Shaping a minibinder for a rubrerythrin domain

The target is a rubrerythrin diiron-binding domain-containing protein from unclassified Candidatus Cloacimonadota, and the sequence here may be just one domain of it.

Target sequence: MNNLSVNEVVEFALNIERNGKEFYEKALTRKDLSPQAKELLTKLRNEEIKHEAYFKTLGERQDLNEYMDPDGFSQTSSYLNSIVKAHIFNKPGAAVKLATEAKSMEEILKFAMQFEKDTLLYFHSLKEKTNNETAAKAVDAIIKEEIKHLEILGNYLDNL

Starting binder: MTLIEFQEMVLERAENGELTHDEIMMDMIPILIGMALSKPTKEQQEEQNYYLERILDIWQEMQ

Here is the predicted structure of the unmutated complex.
């Protein structure tokens, strides 16, 4: 826990993307989906498939390692780990359980919203922990891109 | 491979047109997390910033 490496960070991302894919796959088996919701969930599932495949390829790189100062690494990794552990899709099987237990398409979309919110919280938390203005700018740019997903989901929820 | 070597590889692939907009964004995520988790020397930080700035510039110019 004290010694996160780039490989371990990639493994966290891979698990989140895999669980997101599984959530959307299970949600797409529902019979109460409008054509518009099916189209949105399909798009989101396909993005998670691409992201999972990409992080899996990165995770297979045995040579990814890093300069990690134990003192700085320990403080930052503990905080980021806490945010990851609170992520709605963090544990294996959690995403499928939520999709299975959801009572409506509205609940499915609200869980998808929570997934995007938890992911955005992670990026904001990463920004707060970086002491690097160049890194902070890049995190901000990623946050702006991911907010577009939240807006799309919110619009679908408003039109139910 | 070190974090800086990974950043260099990502920049090279982005410059050669081998990565989509989404793929570059996904590569930046482990770079940014690694940068937040590392404690580089001043020289290492300057090199990390150089590669990240170039990667970000390419990414923001795409679509």
């Amino acid at each position: 826990m004290n010694n996160l490496s780039v490989n371990e960070v990639v493994e966290f991302a891979l698990n989140i993307e895999r669980n997101g894919k599984e959530f959307y796959e299970k949600a797409l088996t529902r019979k109460d989906l409008s054509p518009q919701a099916k189209e949105l969930l399909t798009k989101l599932r396909n993005e998670e498939i691409k992201h999972e495949a990409y992080f899996k390829t990165l995770g297979e790189r045995q040579d990814l390692n890093e300069y990690m100062d134990p003192d700085g690494f320990s403080q930052t990794s503990s905080y980021l780990n806490s945010i990851v552990k609170a992520h709605i899709f963090n544990k294996p099987g959690a995403a499928v359980k939520l999709a299975t237990e959801a009572k409506s398409m509205e609940e499915i979309l609200k869980f998808a919203m929570q997934f995007e919110k938890d992911t955005l919280l992670y990026f904001h938390s990463l920004k707060e922990k970086t002491n690097n203005e160049t890194a902070a700018k890049a995190v901000d740019a990623i946050i702006k891109e991911e907010i577009k997903h939240l807006e799309i989901l919110g619009n679908y929820l408003d039109n139910l | 491979m070190t974090l800086i070597e990974f950043q260099e590889m990502v920049l090279e692939r982005a410059e050669n047109g081998e990565l989509t907009h989404d793929e570059i964004m996904m590569d930046m995520i482990p770079i940014l997390i690694g940068m937040a988790l590392s404690k580089p020397t001043k020289e290492q930080q300057e090199e990390q910033n150089y590669y990240l700035e170039r990667i970000l510039d390419i990414w923001q110019e795409m679509q």

The 63-residue starting design has three helices. Its first residue and helix 1 lie near target Leu58 to Leu64. Helix 2 lays hydrophobic side chains across target Val9, Val10, Tyr54, Phe55 and Phe123, while helix 3 follows the target helix from Thr134 to Glu145.

All structures and outcomes here come from computer prediction, with no assay behind them. Each mutant is built from and compared with the best design so far, called the reference.

1. The first mutant has asparagine in place of Asp27 and isoleucine in place of Pro30, both in binder helix 2. It is a better predicted binder and becomes the reference. Asn27 keeps the hydrogen bond to target Tyr54. Where proline touched target Val10 and Leu58, isoleucine meets Val9, Val10 and Phe55. It may fill this hydrophobic patch better and steady the helix, though the pair's effects cannot be separated here.

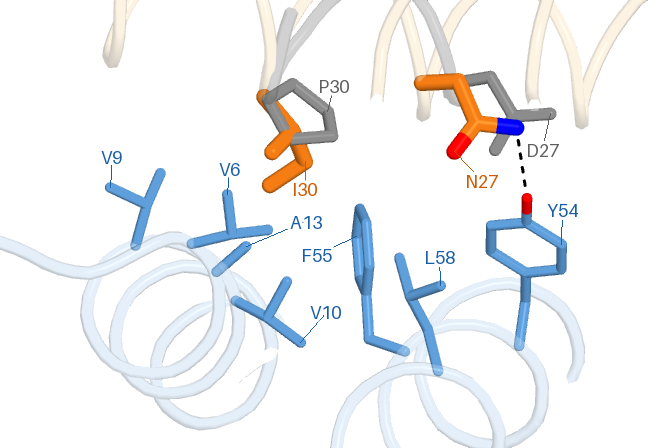
Isoleucine in place of Pro30 and asparagine in place of Asp27, with old side chains gray, new ones orange, and target residues including Val9, Val10, Tyr54 and Phe55 blue. The close-ups each come from a single predicted structure, whose polar contacts are dashed; a bond that most other predictions lack is treated as absent in the text.

2. With arginine in place of Leu19 in a binder loop and lysine in place of Leu52 in helix 3, predicted binding is greatly reduced. The binder can no longer be placed reliably. Leu19 had no consistent contact, but Leu52 rested against target Thr134, Ala135 and Ala138, so a charge in that largely nonpolar spot is a plausible cause.

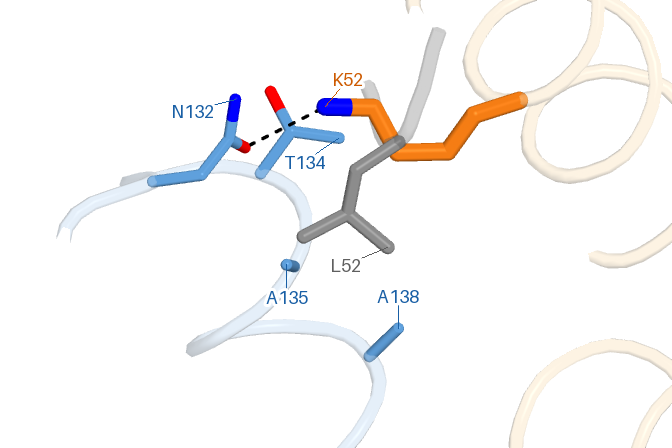
Lysine in place of Leu52, with target Thr134, Ala135 and Ala138.

3. Leucine in place of Ile29 in helix 2, with glycine in place of Glu53 in helix 3, gives a poorer predicted binder. Position 29 keeps target Phe123 but loses Ile142. Glu53 only grazed the target, yet glycine can loosen a helix, so either substitution could be responsible.

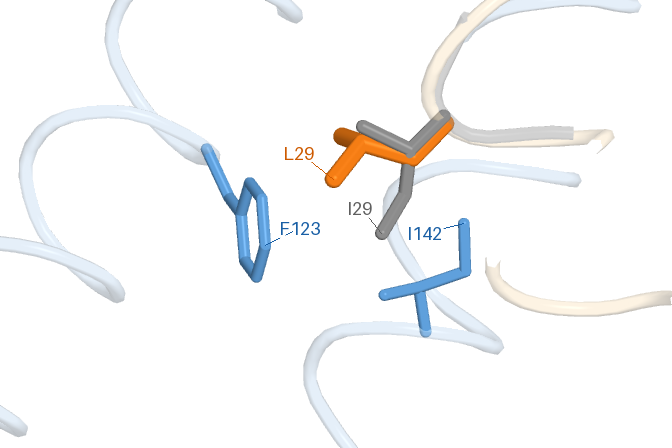
Leucine in place of Ile29, beside target Phe123 and Ile142.

4. Methionine in place of Leu32, in binder helix 2, is predicted to be very harmful. Both side chains touch target Ala135, Ala138 and Val139, although binder Met25 loses target Glu145. The contacts hardly explain so large an effect; perhaps the site prefers leucine's compact, branched shape.

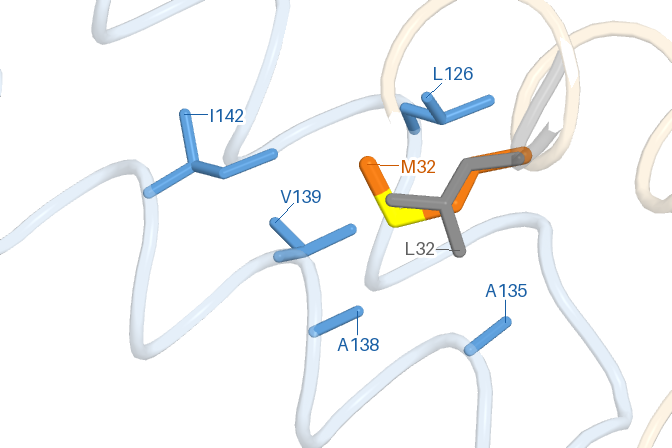
Methionine in place of Leu32, near target Ala135, Ala138 and Val139.

5. At the end of binder helix 2 comes methionine in place of Leu37, with isoleucine in place of Ser38 in the adjoining loop. Predicted binding is improved, and both join the reference. Position 37 keeps target Leu4, gives up Ser77 and Leu80, and gains a backbone hydrogen bond with Gln75. Ile38 reaches target Met68 and Asp69, where serine had no regular partner, and binder Leu3 gains a backbone hydrogen bond with Met68. Together, the substitutions seem to secure this target loop.

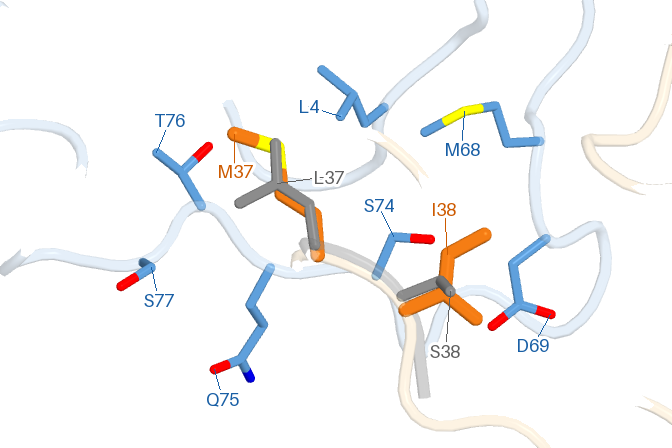
Methionine in place of Leu37 and isoleucine in place of Ser38, with target Leu4, Met68, Asp69 and Gln75.

6. A mutant with asparagine in place of Leu32 and methionine in place of Leu52 is a much poorer predicted binder. Asn32 retains target Val139 but loses Ala135 and Ala138, and Met52 also loses Ala135. Alanine side chains offer a polar amide nothing to bond with, and the leucines probably cover them better.

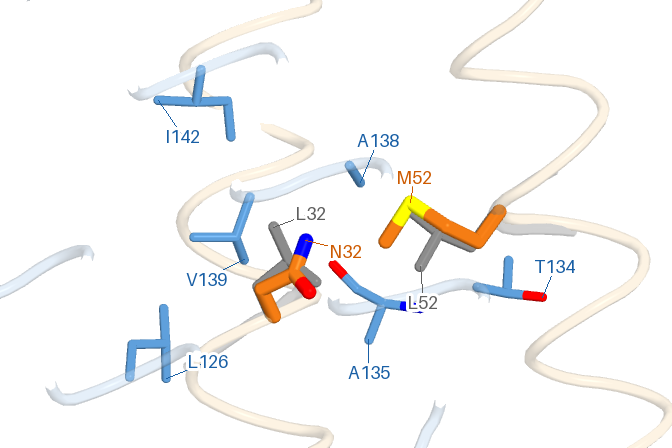
Asparagine in place of Leu32 and methionine in place of Leu52, around target Ala135, Ala138 and Val139.

7. Proline in place of Ile30 restores the binder's starting residue, and predicted binding is sharply reduced. Firm contacts with target Val9, Val10 and Phe55 become glancing, and binder Met1 and Leu3 lose hydrogen bonds to target Glu66 and Met68. With Asn27 still present, this isolates position 30 and supports a role for isoleucine in the first mutant's gain.

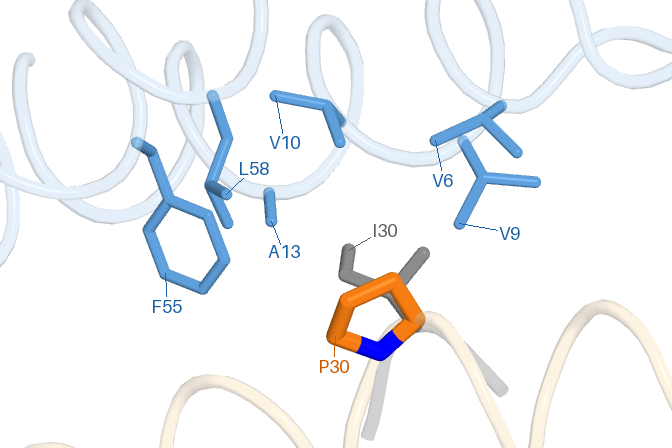
Proline in place of Ile30, facing target Val9, Val10, Phe55 and Leu58.

8. Glutamine in place of Met26, in binder helix 2, is predicted to be harmful. Methionine lay against target His51, Tyr54 and Phe55. Glutamine adds a hydrogen bond to His51 but loses Tyr54, suggesting that nonpolar contact with these rings is worth more than the new bond.

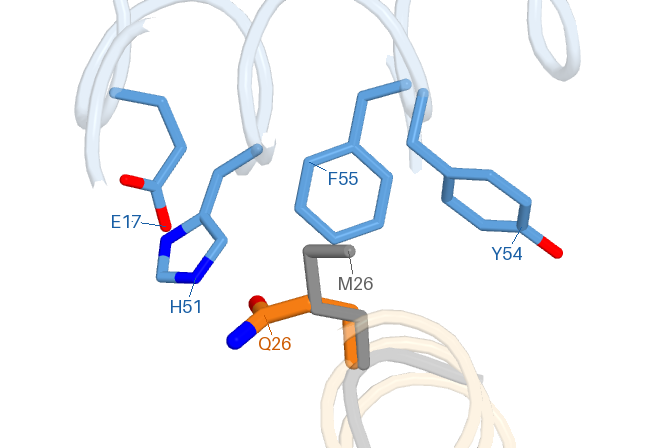
Glutamine in place of Met26, among target His51, Tyr54 and Phe55.

9. With valine in place of Leu3, early in binder helix 1, predicted binding is reduced. Leucine had both packing and a backbone hydrogen bond with target Met68, whereas valine touches Tyr67 instead. Binder Met1 also loses its bond to target Glu66. The side chain may help position the backbone for these bonds.

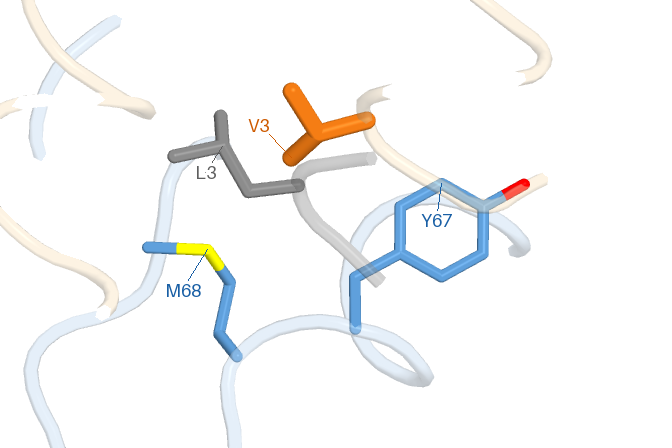
Valine in place of Leu3, next to target Tyr67 and Met68.

10. Leucine in place of Met1 at the N-terminus and aspartate in place of Glu23 in helix 2 make a much poorer predicted binder. Leu1 only brushes target Asp63 and Leu64, without methionine's backbone hydrogen bonds to Asp63 and Glu66. The shorter Asp23 loses target Tyr54. Either loss could matter.

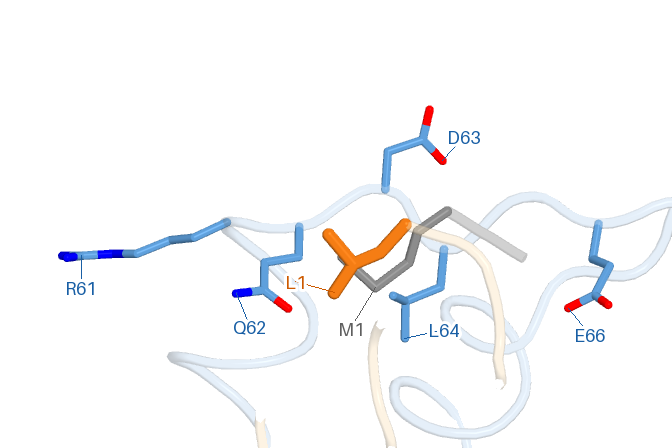
Leucine in place of Met1, near target Asp63, Leu64 and Glu66.

11. Methionine in place of Leu19 is predicted to be harmless but brings no clear gain, so the reference stays. Either side chain in this binder loop merely skims target Tyr54, which probably explains the tolerance.

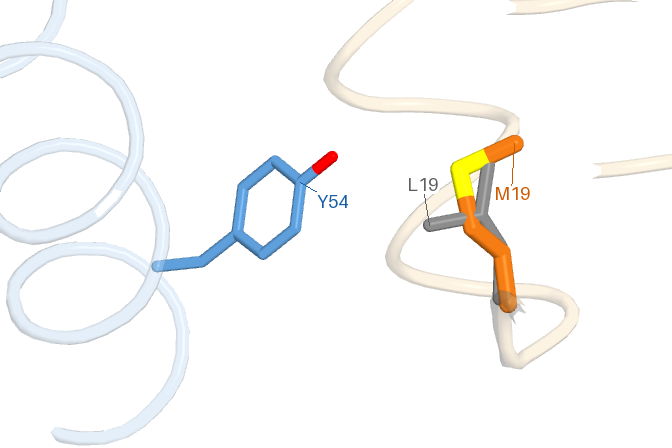
Methionine in place of Leu19, with target Tyr54.

12. Phenylalanine in place of Leu52, in binder helix 3, leaves predicted binding greatly reduced. The ring still meets target Thr134, Ala135 and Ala138, but binder Ile29 loses target Ile142. This site seems tuned to leucine's shape, and a bulkier group may push neighboring surfaces apart.

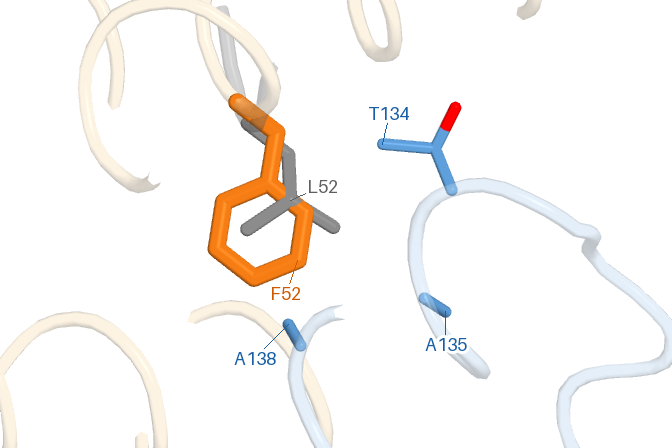
Phenylalanine in place of Leu52, beside target Thr134, Ala135 and Ala138.

13. The mutant with phenylalanine in place of Met1 is a poorer predicted binder. It still touches target Asp63 and Leu64, but the backbone hydrogen bonds to Asp63 and Glu66 disappear, as does binder Leu3's hold on target Met68. Flexible, unbranched methionine may let the terminus settle more closely.

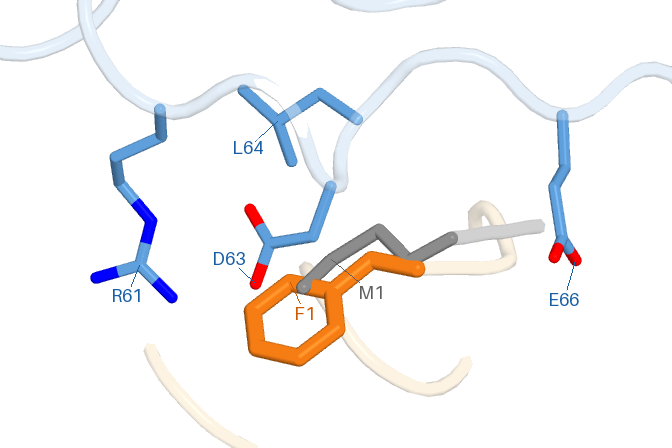
Phenylalanine in place of Met1, with target Asp63, Leu64 and Glu66.

14. Glutamine in place of Leu3 together with valine in place of Leu52 is predicted to be harmful. Binder Gln3 touches target Met68 without the backbone hydrogen bond. The smaller Val52 keeps target Thr134 but loses Ala135 and Ala138. Both patches appear weakened, so neither substitution takes sole blame.

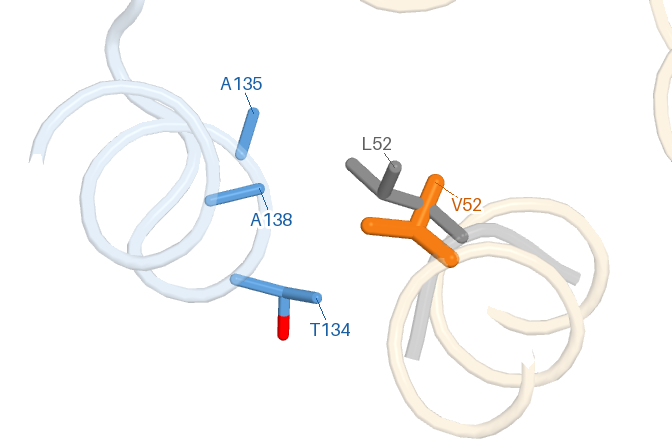
Valine in place of Leu52, near target Thr134, Ala135 and Ala138.

15. With glutamate in place of Met1 and proline in place of Gln60, predicted binding is greatly reduced. Binder Glu1 makes no lasting contact, possibly because acidic target Asp63 and Glu66 repel it. Position 60 loses only a faint contact with target Ala141, but proline could also disrupt the end of helix 3.

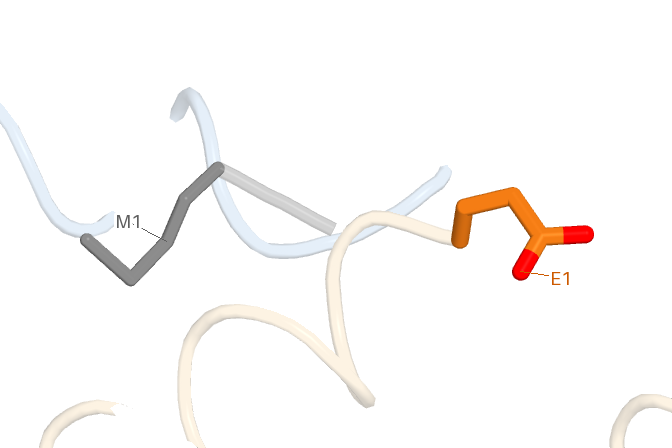
Glutamate in place of Met1, with the old binder overlaid on the new pose and no target residue near enough to draw.

16. Phenylalanine in place of Trp59, late in binder helix 3, is predicted to be helpful and enters the reference. Both rings contact target Ala141 and Glu145, and binder Met28 now reaches target Ile142. The smaller ring may let helix 2 sit closer.

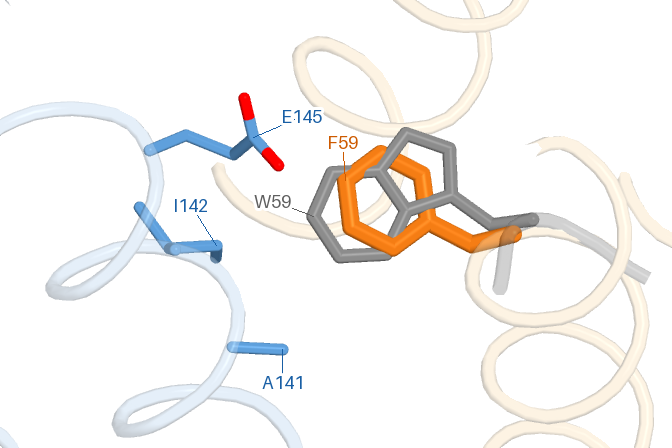
Phenylalanine in place of Trp59, alongside target Ala141, Ile142 and Glu145.

17. Tryptophan in place of Phe6 in binder helix 1, with leucine in place of Ala36 in helix 2, leaves predicted binding essentially unchanged, and the reference stays. Trp6 keeps target Val6 and Leu58 but loses Leu64. Where alanine hardly reached the target, Leu36 meets Thr76, Leu126 and Lys129, with a backbone hydrogen bond to Thr76. Gains and losses may cancel.

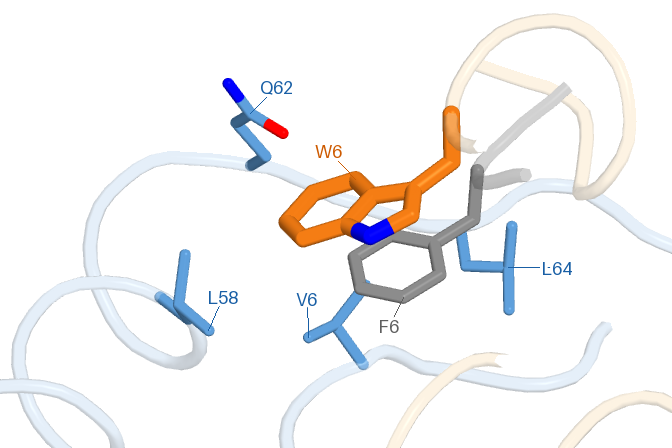
Tryptophan in place of Phe6, with target Val6, Leu58, Gln62 and Leu64.

18. Tryptophan in place of Phe6, now with glutamate in place of Gln44 in helix 3, gives a poorer predicted binder. Trp6 touches target Leu58, Arg61 and Leu64 but loses Val6, and the binder's N-terminus loses hydrogen bonds to target Glu66 and Met68. Position 44 stays clear of the target, making the larger ring a likely cause, though an effect of the added charge cannot be excluded.

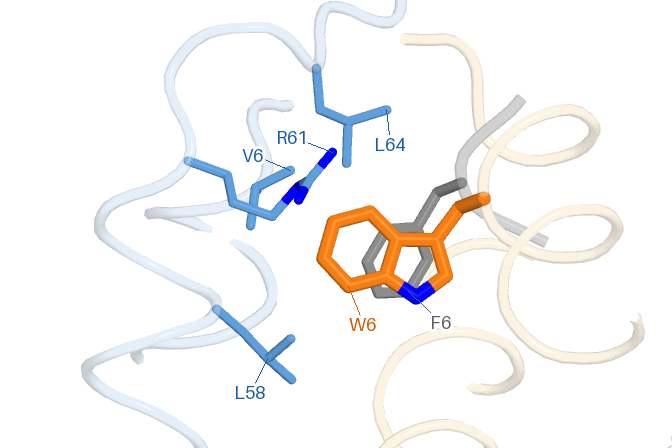
Tryptophan in place of Phe6, with target Val6, Leu58, Arg61 and Leu64.

The best design overall is mutant 16, a much better predicted binder than the start, with a confidently modelled interface. It carries Asn27, Ile30, Met37, Ile38 and Phe59.

Final binder: MTLIEFQEMVLERAENGELTHDEIMMNMIIILIGMAMIKPTKEQQEEQNYYLERILDIFQEMQ

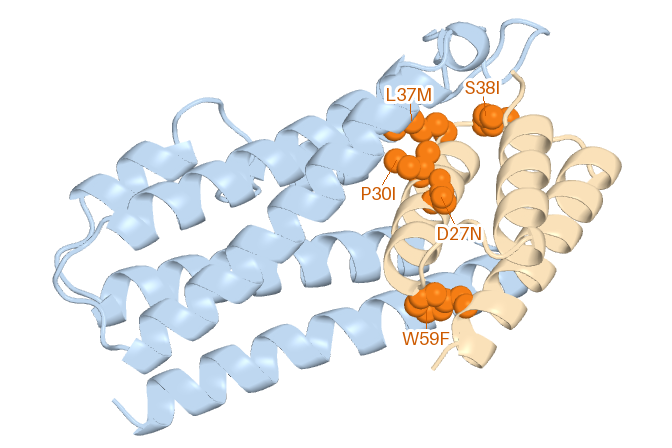
The final complex, with the target pale blue, the binder pale orange and side chains that differ from the start as orange spheres.

Against this target, the predictions favor a closely fitted hydrophobic face on binder helix 2: methionine at 26 against target His51, Tyr54 and Phe55, isoleucine at 30 against Val9 and Val10, and leucine at 32 over Ala135, Ala138 and Val139. On helix 3, they favor leucine at 52 over the same alanines and phenylalanine at 59 beside target Ala141 and Glu145. Binder Met1 and Leu3 support backbone hydrogen bonds along target Asp63 to Met68, and Met37 with Ile38, tested only as a pair, extends that grip.

The predictions argue against proline at binder position 30, polar glutamine at 26, and reshaping positions 1, 3, 32 or 52, even with other hydrophobic side chains. At these sites, shape appears to matter as much as nonpolar character.